# Nanobody replacements against glutaredoxin

The target is glutaredoxin: MIKPKLLRHIRNGVKLLAEGNEYTCKQRGITKVGLFNKELPMRYFTKSPLTLVPAAEYYKDPEAARAKIKDALDLLVEEGYLTIRQHTESSFYYKPTLKVTSNDNDESAE

The starting nanobody, numbered sequentially along its chain: DVQLQASGGGSVQAGGSLRLSCVASQNISSFIFMGWYRQVPGSQRERVALILSSGTYYAGSVEGRFTISRDNAKNSIYLQMNNLKPEDSAVYYCRAPSGGDYWGQGTQVTVSS

This is the structural model for those sequences.
Amino acid sequence: MIKPKLLRHIRNGVKLLAEGNEYTCKQRGITKVGLFNKELPMRYFTKSPLTLVPAAEYYKDPEAARAKIKDALDLLVEEGYLTIRQHTESSFYYKPTLKVTSNDNDESAE
Amino acid sequence: DVQLQASGGGSVQAGGSLRLSCVASQNISSFIFMGWYRQVPGSQRERVALILSSGTYYAGSVEGRFTISRDNAKNSIYLQMNNLKPEDSAVYYCRAPSGGDYWGQGTQVTVSS
């Protein structure tokens, strides 16, 4: 089951990437990419799992932590915040949509 | 591309159970997710349950009563609906990957009090 805190954390991280906030991405261990209209490989979200899941949870079971991140990303695709493209059977790319960067949407919902 | 066929709807008294089935025309083991949605006339379609690569997700109103499952050998997902309530009455749709957004035709569920 995906915990609400993890989903919010990942959604906020994706928003920061899509907005090109280099300083905040670097603090989260996310290498800056030319972010608007760029596809992001799955490893981009698991490269620094400490910023996306609690460190104790990650080190207890890294594969389970990565699976939770994958499920959260796929849920964001279902909600329209991301699009997904399958490259191989095990390789996926995610691309932020305009929904994730909408300023009016986030202020009233949380 | 992907064709989805939903079945198993019907009429049932409150407290009863139904099992919905959705059969895909392709091997479902490669899908990133599949799910069940429902719609009452005049309302937007709402998410009921998803099955993801490692977990499941349920709407709060159905959690503990509904169970989504997958059978890769039959290219099918299922929705076991227990302790049905009149507010669960709707047309239920199954859905497969959003990259090519595929929906089945609906199956009607009617719960009488």
């Amino acid at each position: 089951m995906i915990k609400p805190k993890l989903l919010r954390h990942i959604r906020n991280g994706v928003k920061l990437l899509a907005e090109g906030n280099e300083y905040t991405c670097k603090q989260r261990g996310i290498t800056k990419v030319g972010l608007f209209n760029k596809e992001l490989p799955m490893r981009y979200f698991t490269k620094s799992p400490l910023t996306l899941v609690p460190a104790a949870e990650y080190y207890k079971d890294p594969e389970a932590a990565r699976a939770k991140i994958k499920d959260a990303l796929d849920l964001l695709v279902e909600e329209g915040y991301l699009t997904i493209r399958q490259h191989t059977e095990s390789s996926f790319y995610y691309k932020p949509t305009l929904k994730v960067t909408s300023n009016d949407n986030d202020e009233s919902a949380e | 591309d992907v064709q989805l066929q939903a079945s198993g709807g019907g009429s049932v008294q409150a407290g009863g159970s139904l099992r919905l089935s959705c059969v895909a025309s392709q091997n479902i083991s490669s899908f990133i997710f599949m799910g069940w949605y429902r719609q009452v006339p005049g309302s937007q379609r709402e998410r009921v349950a998803l099955i993801l690569s490692s977990g499941t997700y349920y709407a709060g109103s159905v959690e503990g009563r509904f169970t989504i499952s997958r059978d890769n050998a039959k290219n099918s997902i299922y929705l076991q609906m227990n302790n049905l309530k009149p507010e669960d009455s709707a047309v239920y749709y199954c859905r497969a990957p959003s990259g090519g957004d595929y929906w089945g035709q609906g199956t009607q569920v009617t719960v009488s009090s």

Every structure and every effect on binding described here is computed, not measured.

## Candidate 1: L52D and G99S

Together, L52D and G99S are predicted to destabilize the complex severely relative to the starting design, our initial baseline. The binder's L52, in CDR2, rests against target D71, while G99 in CDR3 only grazes target I84. The variant has no reliable docking geometry. I suspect repulsion between the new aspartate and D71, but the two replacements cannot be separated.

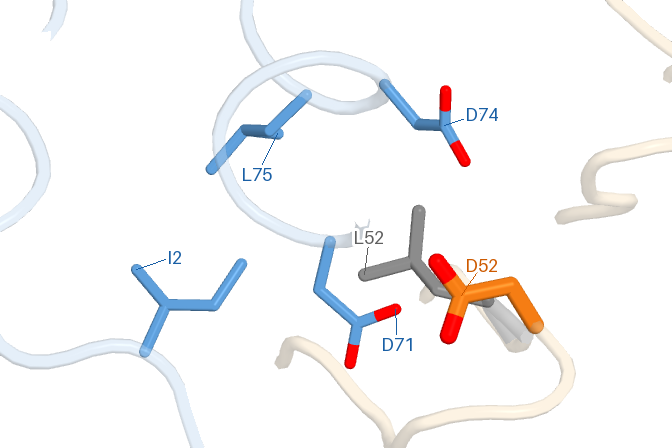
L52D laid onto the earlier pose near target D71, D74 and L75, with the old side chain gray, the new one orange and target residues blue. Dashes in these pictures mark polar contacts in a single prediction; only those that persist from model to model count as bonds in the text.

## Candidate 2: Y57R

The way I see it, Y57R is a predicted loss for binding. The binder's Y57, in CDR2, lies against L75 on a target helix, and with arginine there the nanobody cannot be placed with confidence. An aromatic ring may cover that leucine better than a flexible, charged chain does in this setting. The baseline stays.

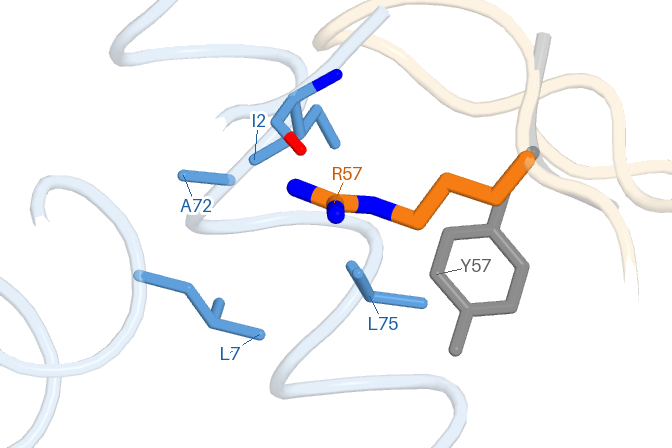
Y57R laid onto the earlier pose, with target I2, L7, A72 and L75.

## Candidate 3: L52Y

I'd call L52Y a heavy loser for predicted binding. The binder's leucine contact with target D71 gives way to an uncertain pose. Tyrosine brings no charge, so repulsion cannot account for this one; more likely the ring is too large for the space beside the helix.

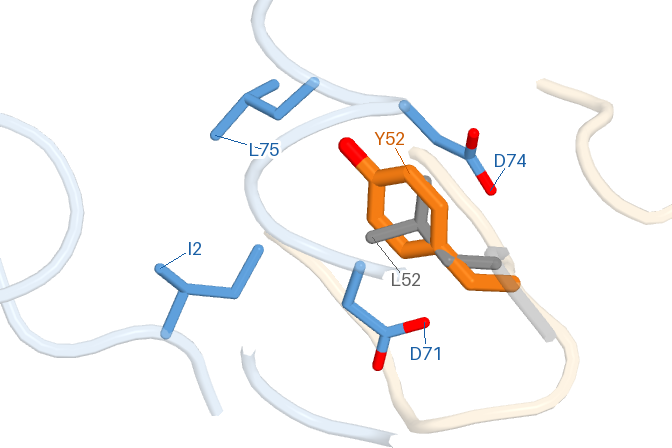
L52Y laid onto the earlier pose, near target D71, D74 and L75.

## Candidate 4: S30I

With S30I, predicted binding stays about level with the baseline. The binder's S30, in CDR1, just brushes target Q86, and isoleucine finds no lasting partner. Binder P97 picks up a contact with target I84, to no evident benefit. A greasier side chain seems to offer little when it has nothing to bury against, and it is not kept.

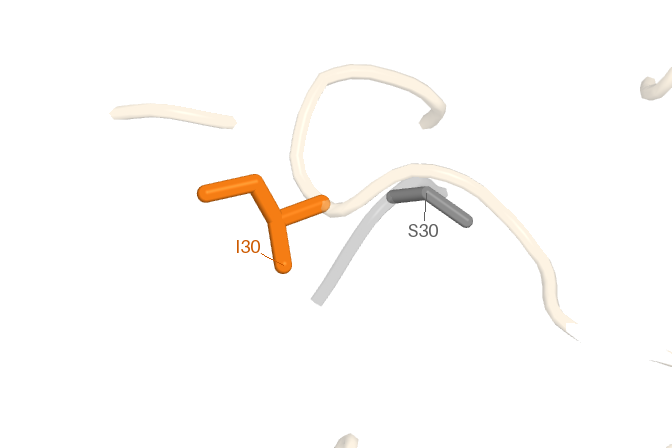
S30I, with no target residue close enough to draw.

## Candidate 5: I32K and F33M

In the variant with I32K and F33M, predicted recognition of the target is poorer. In the baseline's CDR1, I32 sits on the target's strand residues I84 and F92, and F33 leans on target E78. The variant has no dependable pose. Putting a charge on that hydrophobic patch could be costly, as could giving up the ring, and either might be responsible.

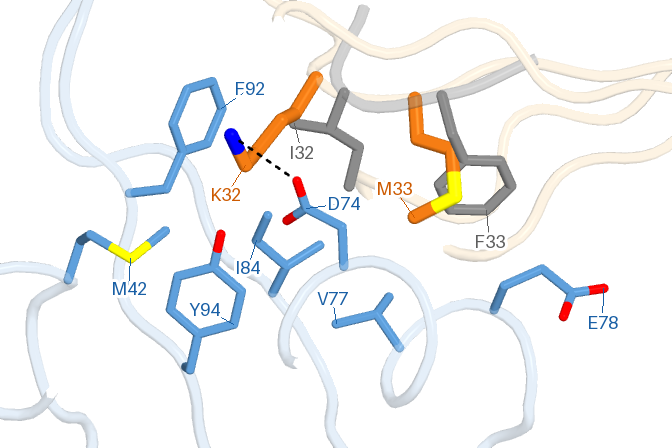
I32K and F33M, with target residues including E78, I84 and F92.

## Candidate 6: S54H

The S54H variant is predicted to bind more tightly than the baseline. The binder's S54, in CDR2, hydrogen-bonds to target D71. Histidine preserves the backbone hydrogen bond and also lies against target A67, K70 and D71. Elsewhere, binder E63 meets target M1, and binder I32 slips off target F92.

The gain plausibly comes from covering more of the helix with a ring that is still polar enough for charged neighbours. S54H enters the baseline.

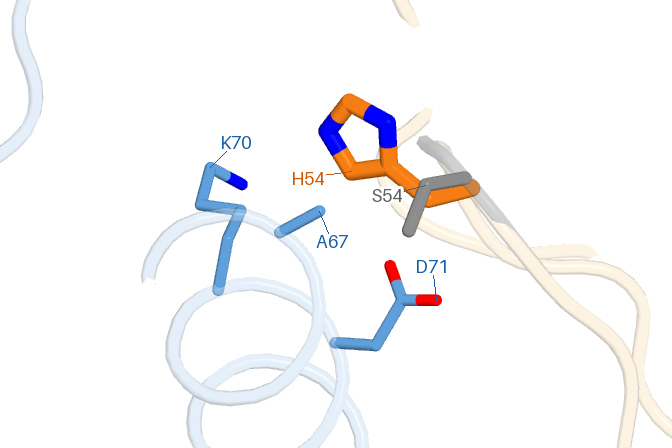
S54H beside target A67, K70 and D71.

## Candidate 7: H54L

H54L is predicted to destabilize the complex badly. The binder's histidine contacts with target A67, K70 and D71 are replaced by an unresolved docking. Leucine offers bulk but no side-chain hydrogen bonding, which both serine and histidine can provide, so this position seems to need polarity. H54 stays.

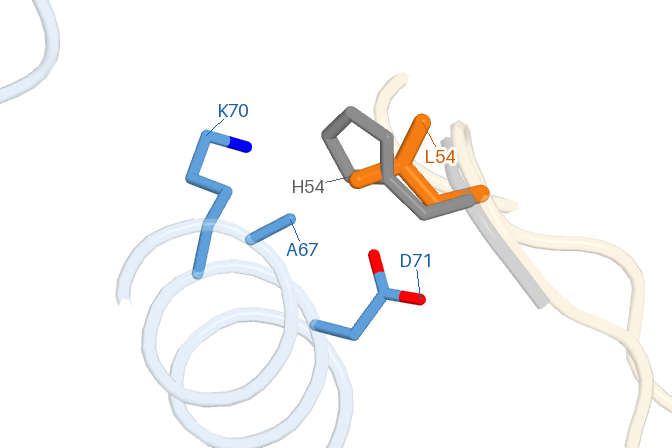
H54L beside target A67, K70 and D71.

## Candidate 8: Y57R

The way I see it, Y57R on the baseline carrying H54 is a predicted gain for binding. The arginine lies against target L75, as the tyrosine does, presumably through its aliphatic stem, and the contact between binder E63 and target M1 disappears.

These contacts do not explain the improvement, although positive charge may suit this acidic helix. The same replacement is a loss alongside S54, so its value appears to depend on position 54. R57 joins H54 in the baseline.

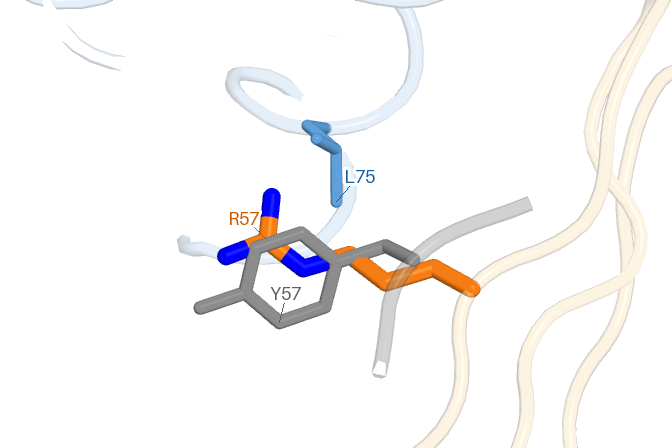
Y57R next to target L75.

## Candidate 9: S30Y

I'd call S30Y a loser for predicted binding. In this baseline the binder's S30 has no persistent partner, whereas tyrosine reaches E89 in a target loop. The added contact gives no clue to the loss, and shows that touching more of the target need not help. The baseline is unchanged.

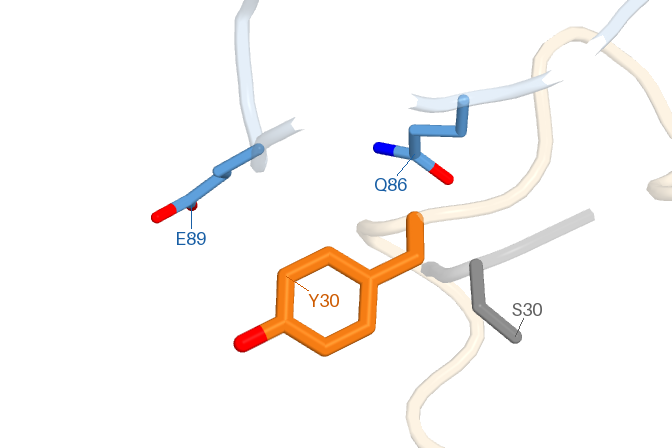
S30Y with target Q86 and E89.

## Candidate 10: I32W

With I32W, predicted binding deteriorates. The binder's I32 touches both target I84 and F92 in the current baseline. Tryptophan keeps I84, trades F92 for target D74, and binder S53 loses its backbone hydrogen bond to target D71. My reading is that the indole fits the hydrophobic patch poorly and nudges CDR2 out of position.

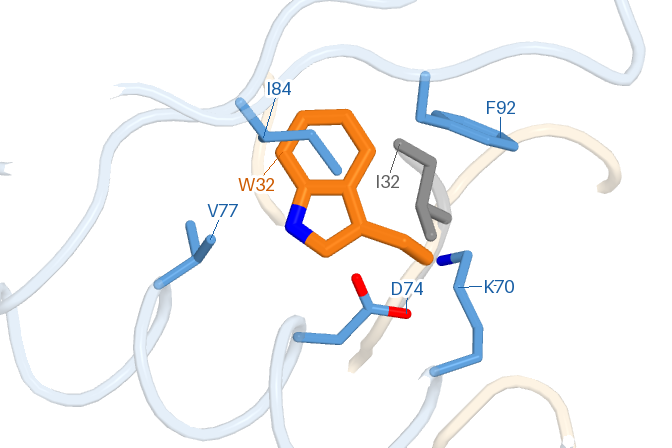
I32W among target K70, D74, V77, I84 and F92.

## Candidate 11: I32V and H54S

In the variant with I32V and H54S, predicted recognition is much poorer. The binder's valine still reaches target I84 and F92. Serine still hydrogen-bonds to target D71, but lacks histidine's backbone bond and its contacts with target A67 and K70. Binder L52 also leaves D71, and S53 and G55 lose their backbone bonds to it.

The visible damage is in CDR2, which fits the idea that R57 needs H54, though the valine may share the blame.

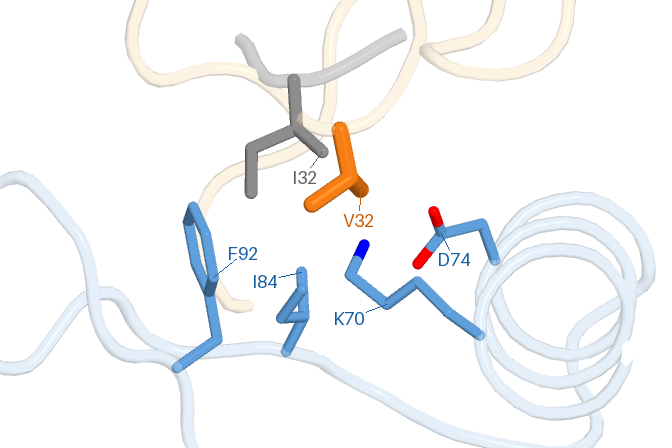
I32V among target K70, D74, I84 and F92.

## Candidate 12: L52H

The L52H variant is predicted to bind far less tightly than the baseline. With the binder's leucine gone from target D71, no convincing pose emerges. The imidazole that suits position 54 does not transfer here. As with tyrosine, a flat, polar ring may be the wrong shape for the space leucine fills.

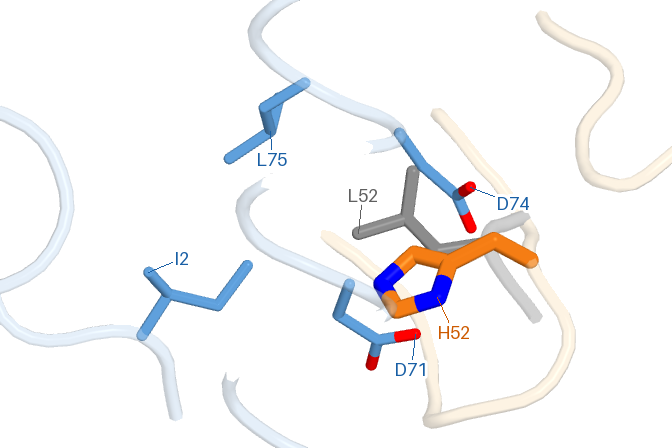
L52H laid onto the earlier pose, near target D71, D74 and L75.

## Candidate 13: L52V and R95Q

L52V with R95Q is predicted to destabilize the complex sharply. In the baseline, L52 meets target D71, and R95 in CDR3 forms a salt bridge with target E78 and a hydrogen bond to its backbone. The variant's placement is uncertain. Valine shortens the reach and glutamine removes the charge, so either could loosen the grip on the helix.

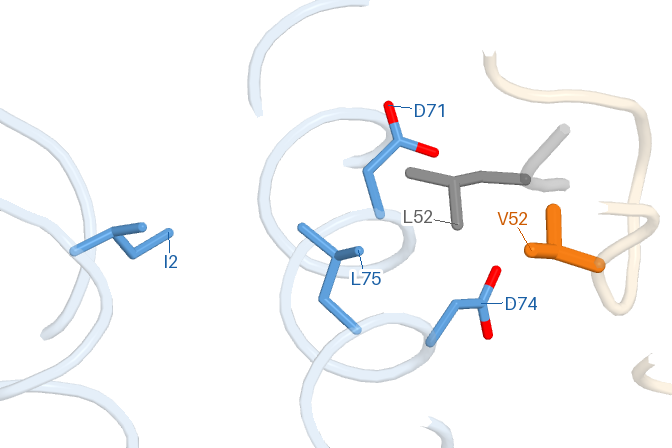
L52V near target D71, D74 and L75.

## Candidate 14: L50F

The way I see it, L50F is a major predicted loss for binding. The binder's L50, in CDR2, rests against target E78, and phenylalanine leaves no trustworthy pose. Binder F33, Y37, R47 and R95 gather around that same glutamate in the starting design, so there is probably little room for another ring.

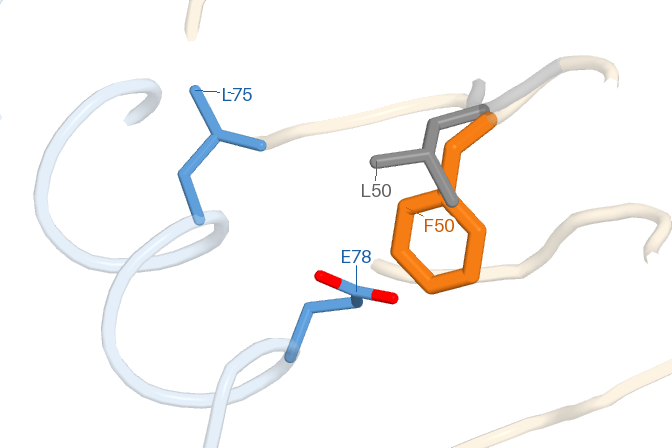
L50F laid onto the earlier pose, with target L75 and E78.

## Candidate 15: S53Y

I'd call S53Y a loser for predicted binding. The binder's S53, in CDR2, hydrogen-bonds to target K70 and D74, with backbone bonds to D71 and D74. Tyrosine retains only the bond to D71 and leans on K70, which binder H54 no longer touches. A new contact between binder P97 and target V77 does not make up the difference. The small hydroxyl seems better matched to this charged surface.

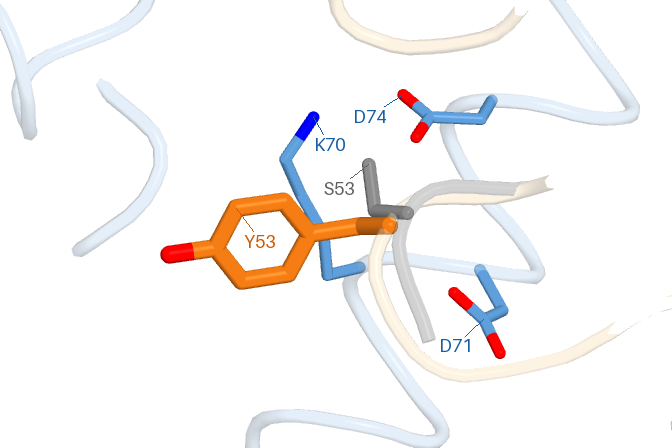
S53Y with target K70, D71 and D74.

## Candidate 16: S98L

With S98L, predicted binding deteriorates steeply. The binder's S98, in CDR3, makes only glancing contact with target I84, and leucine holds no consistent contact at all. So small a change at the interface does not explain the loss; an altered loop conformation is one possibility. Serine stays.

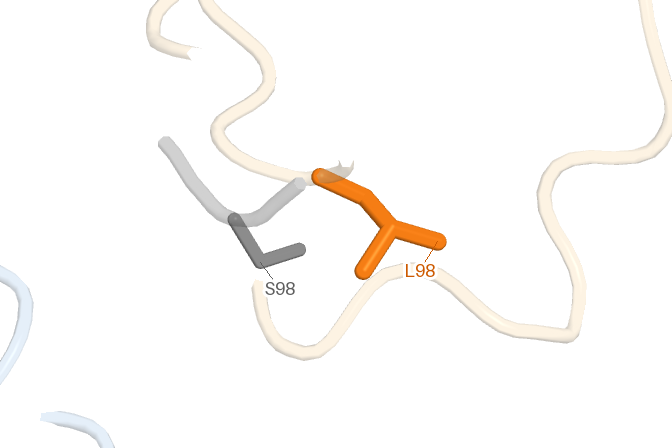
S98L with the old binder laid onto the new pose and no target residue close enough to draw.

## Candidate 17: H54R

In the H54R variant, predicted recognition is far poorer. The binder's histidine lies against target A67 and K70 and hydrogen-bonds to D71, whereas arginine gives no settled pose. Arginine could in principle pair with D71, but it is long and would bring its charge near K70. Taken with the leucine result, this suggests a preference for a compact polar side chain.

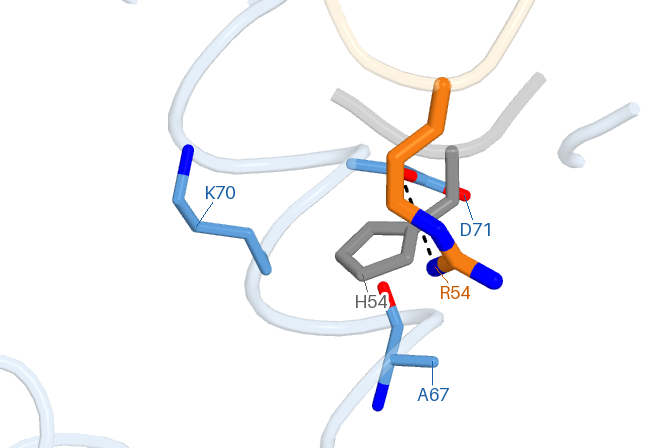
H54R beside target A67, K70 and D71.

## Candidate 18: S30Y and P97K

The variant with S30Y and P97K is predicted to bind much more tightly than the baseline. Neither original binder residue has a stable partner. Now Y30 lies against target E89 and S90, and K97 in CDR3 against target I84. Further along CDR3, S98 meets target F92 and G99 makes a backbone hydrogen bond to target Q86.

Removing proline may free the loop to settle on the target's strands. S30Y alone is a loss on this same baseline, so P97K makes the difference, but without a lysine-only variant I cannot say whether the tyrosine helps. Both are carried forward.

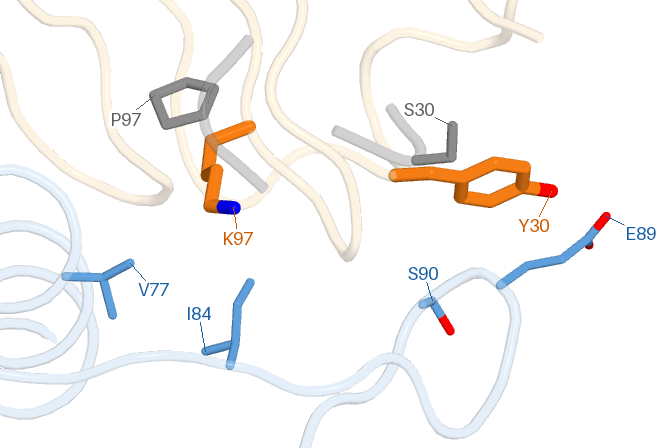
S30Y and P97K with target V77, I84, E89 and S90, the old binder laid onto the new pose.

## Candidate 19: I32D and F33Y

I32D with F33Y is predicted to destabilize the complex greatly. In this baseline, I32 nestles among target D74, V77, I84 and F92, and F33 rests on target E78. The variant cannot be docked with any assurance. Aspartate would place a negative charge in a largely hydrophobic site beside D74, which makes it my main suspect, though the tyrosine's effect is not isolated.

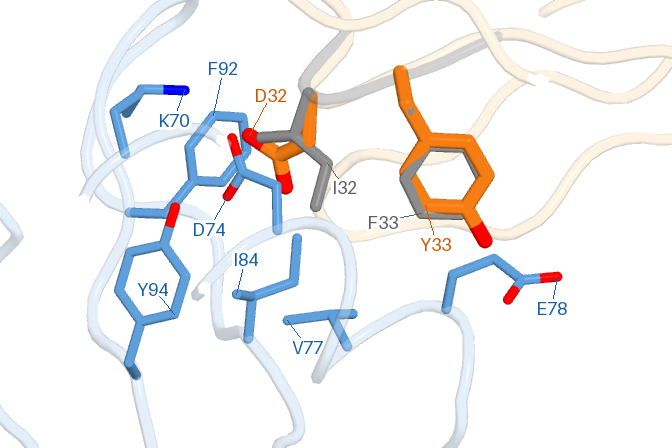
I32D and F33Y laid onto the earlier pose, with target residues including D74, E78, I84 and F92.

## The resulting design

The best design is candidate 18, carrying S30Y, S54H, Y57R and P97K. Its modelled interface is confident, and its predicted binding is far better than that of the start.

Its sequence: DVQLQASGGGSVQAGGSLRLSCVASQNISYFIFMGWYRQVPGSQRERVALILSHGTRYAGSVEGRFTISRDNAKNSIYLQMNNLKPEDSAVYYCRAKSGGDYWGQGTQVTVSS

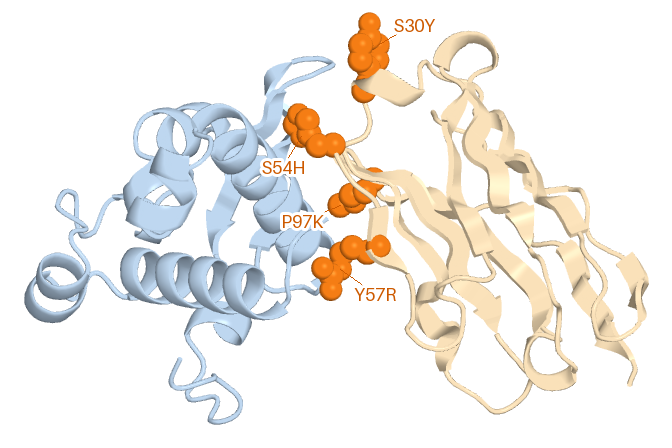
The whole final complex, with the target pale blue, the binder pale orange and the side chains that differ from the start as orange spheres.

## What this target wants

The predictions favor a binder that holds two acidic helix residues, target D71 and E78. At D71, that means leucine at binder position 52, a small hydroxyl at 53 and histidine at 54, with backbone hydrogen bonds from S53, H54 and G55. At E78, the modelled interface uses salt bridges from R95 and framework R47, which also pairs with target E79. Framework Y37 adds a hydrogen bond, and F33 and L50 flank the glutamate. The two framework residues are never varied, so their importance is inferred from contacts alone.

Beyond these anchors, the predictions favor isoleucine at binder position 32 against target V77, I84 and F92, and arginine at 57 over target L75 when H54 is present. They also favor K97 together with Y30, a pairing that brings CDR3 onto the target's strands while the tyrosine meets the E89 loop.

They argue against rings at binder positions 50, 52 and 53, tryptophan at 32, leucine or arginine at 54, and leucine at 98. Charge at 32 and aspartate at 52 also look unfavorable, though both appear only in paired replacements. Finally, a replacement that loses in one background can be worth another try, as the predictions for Y57R show.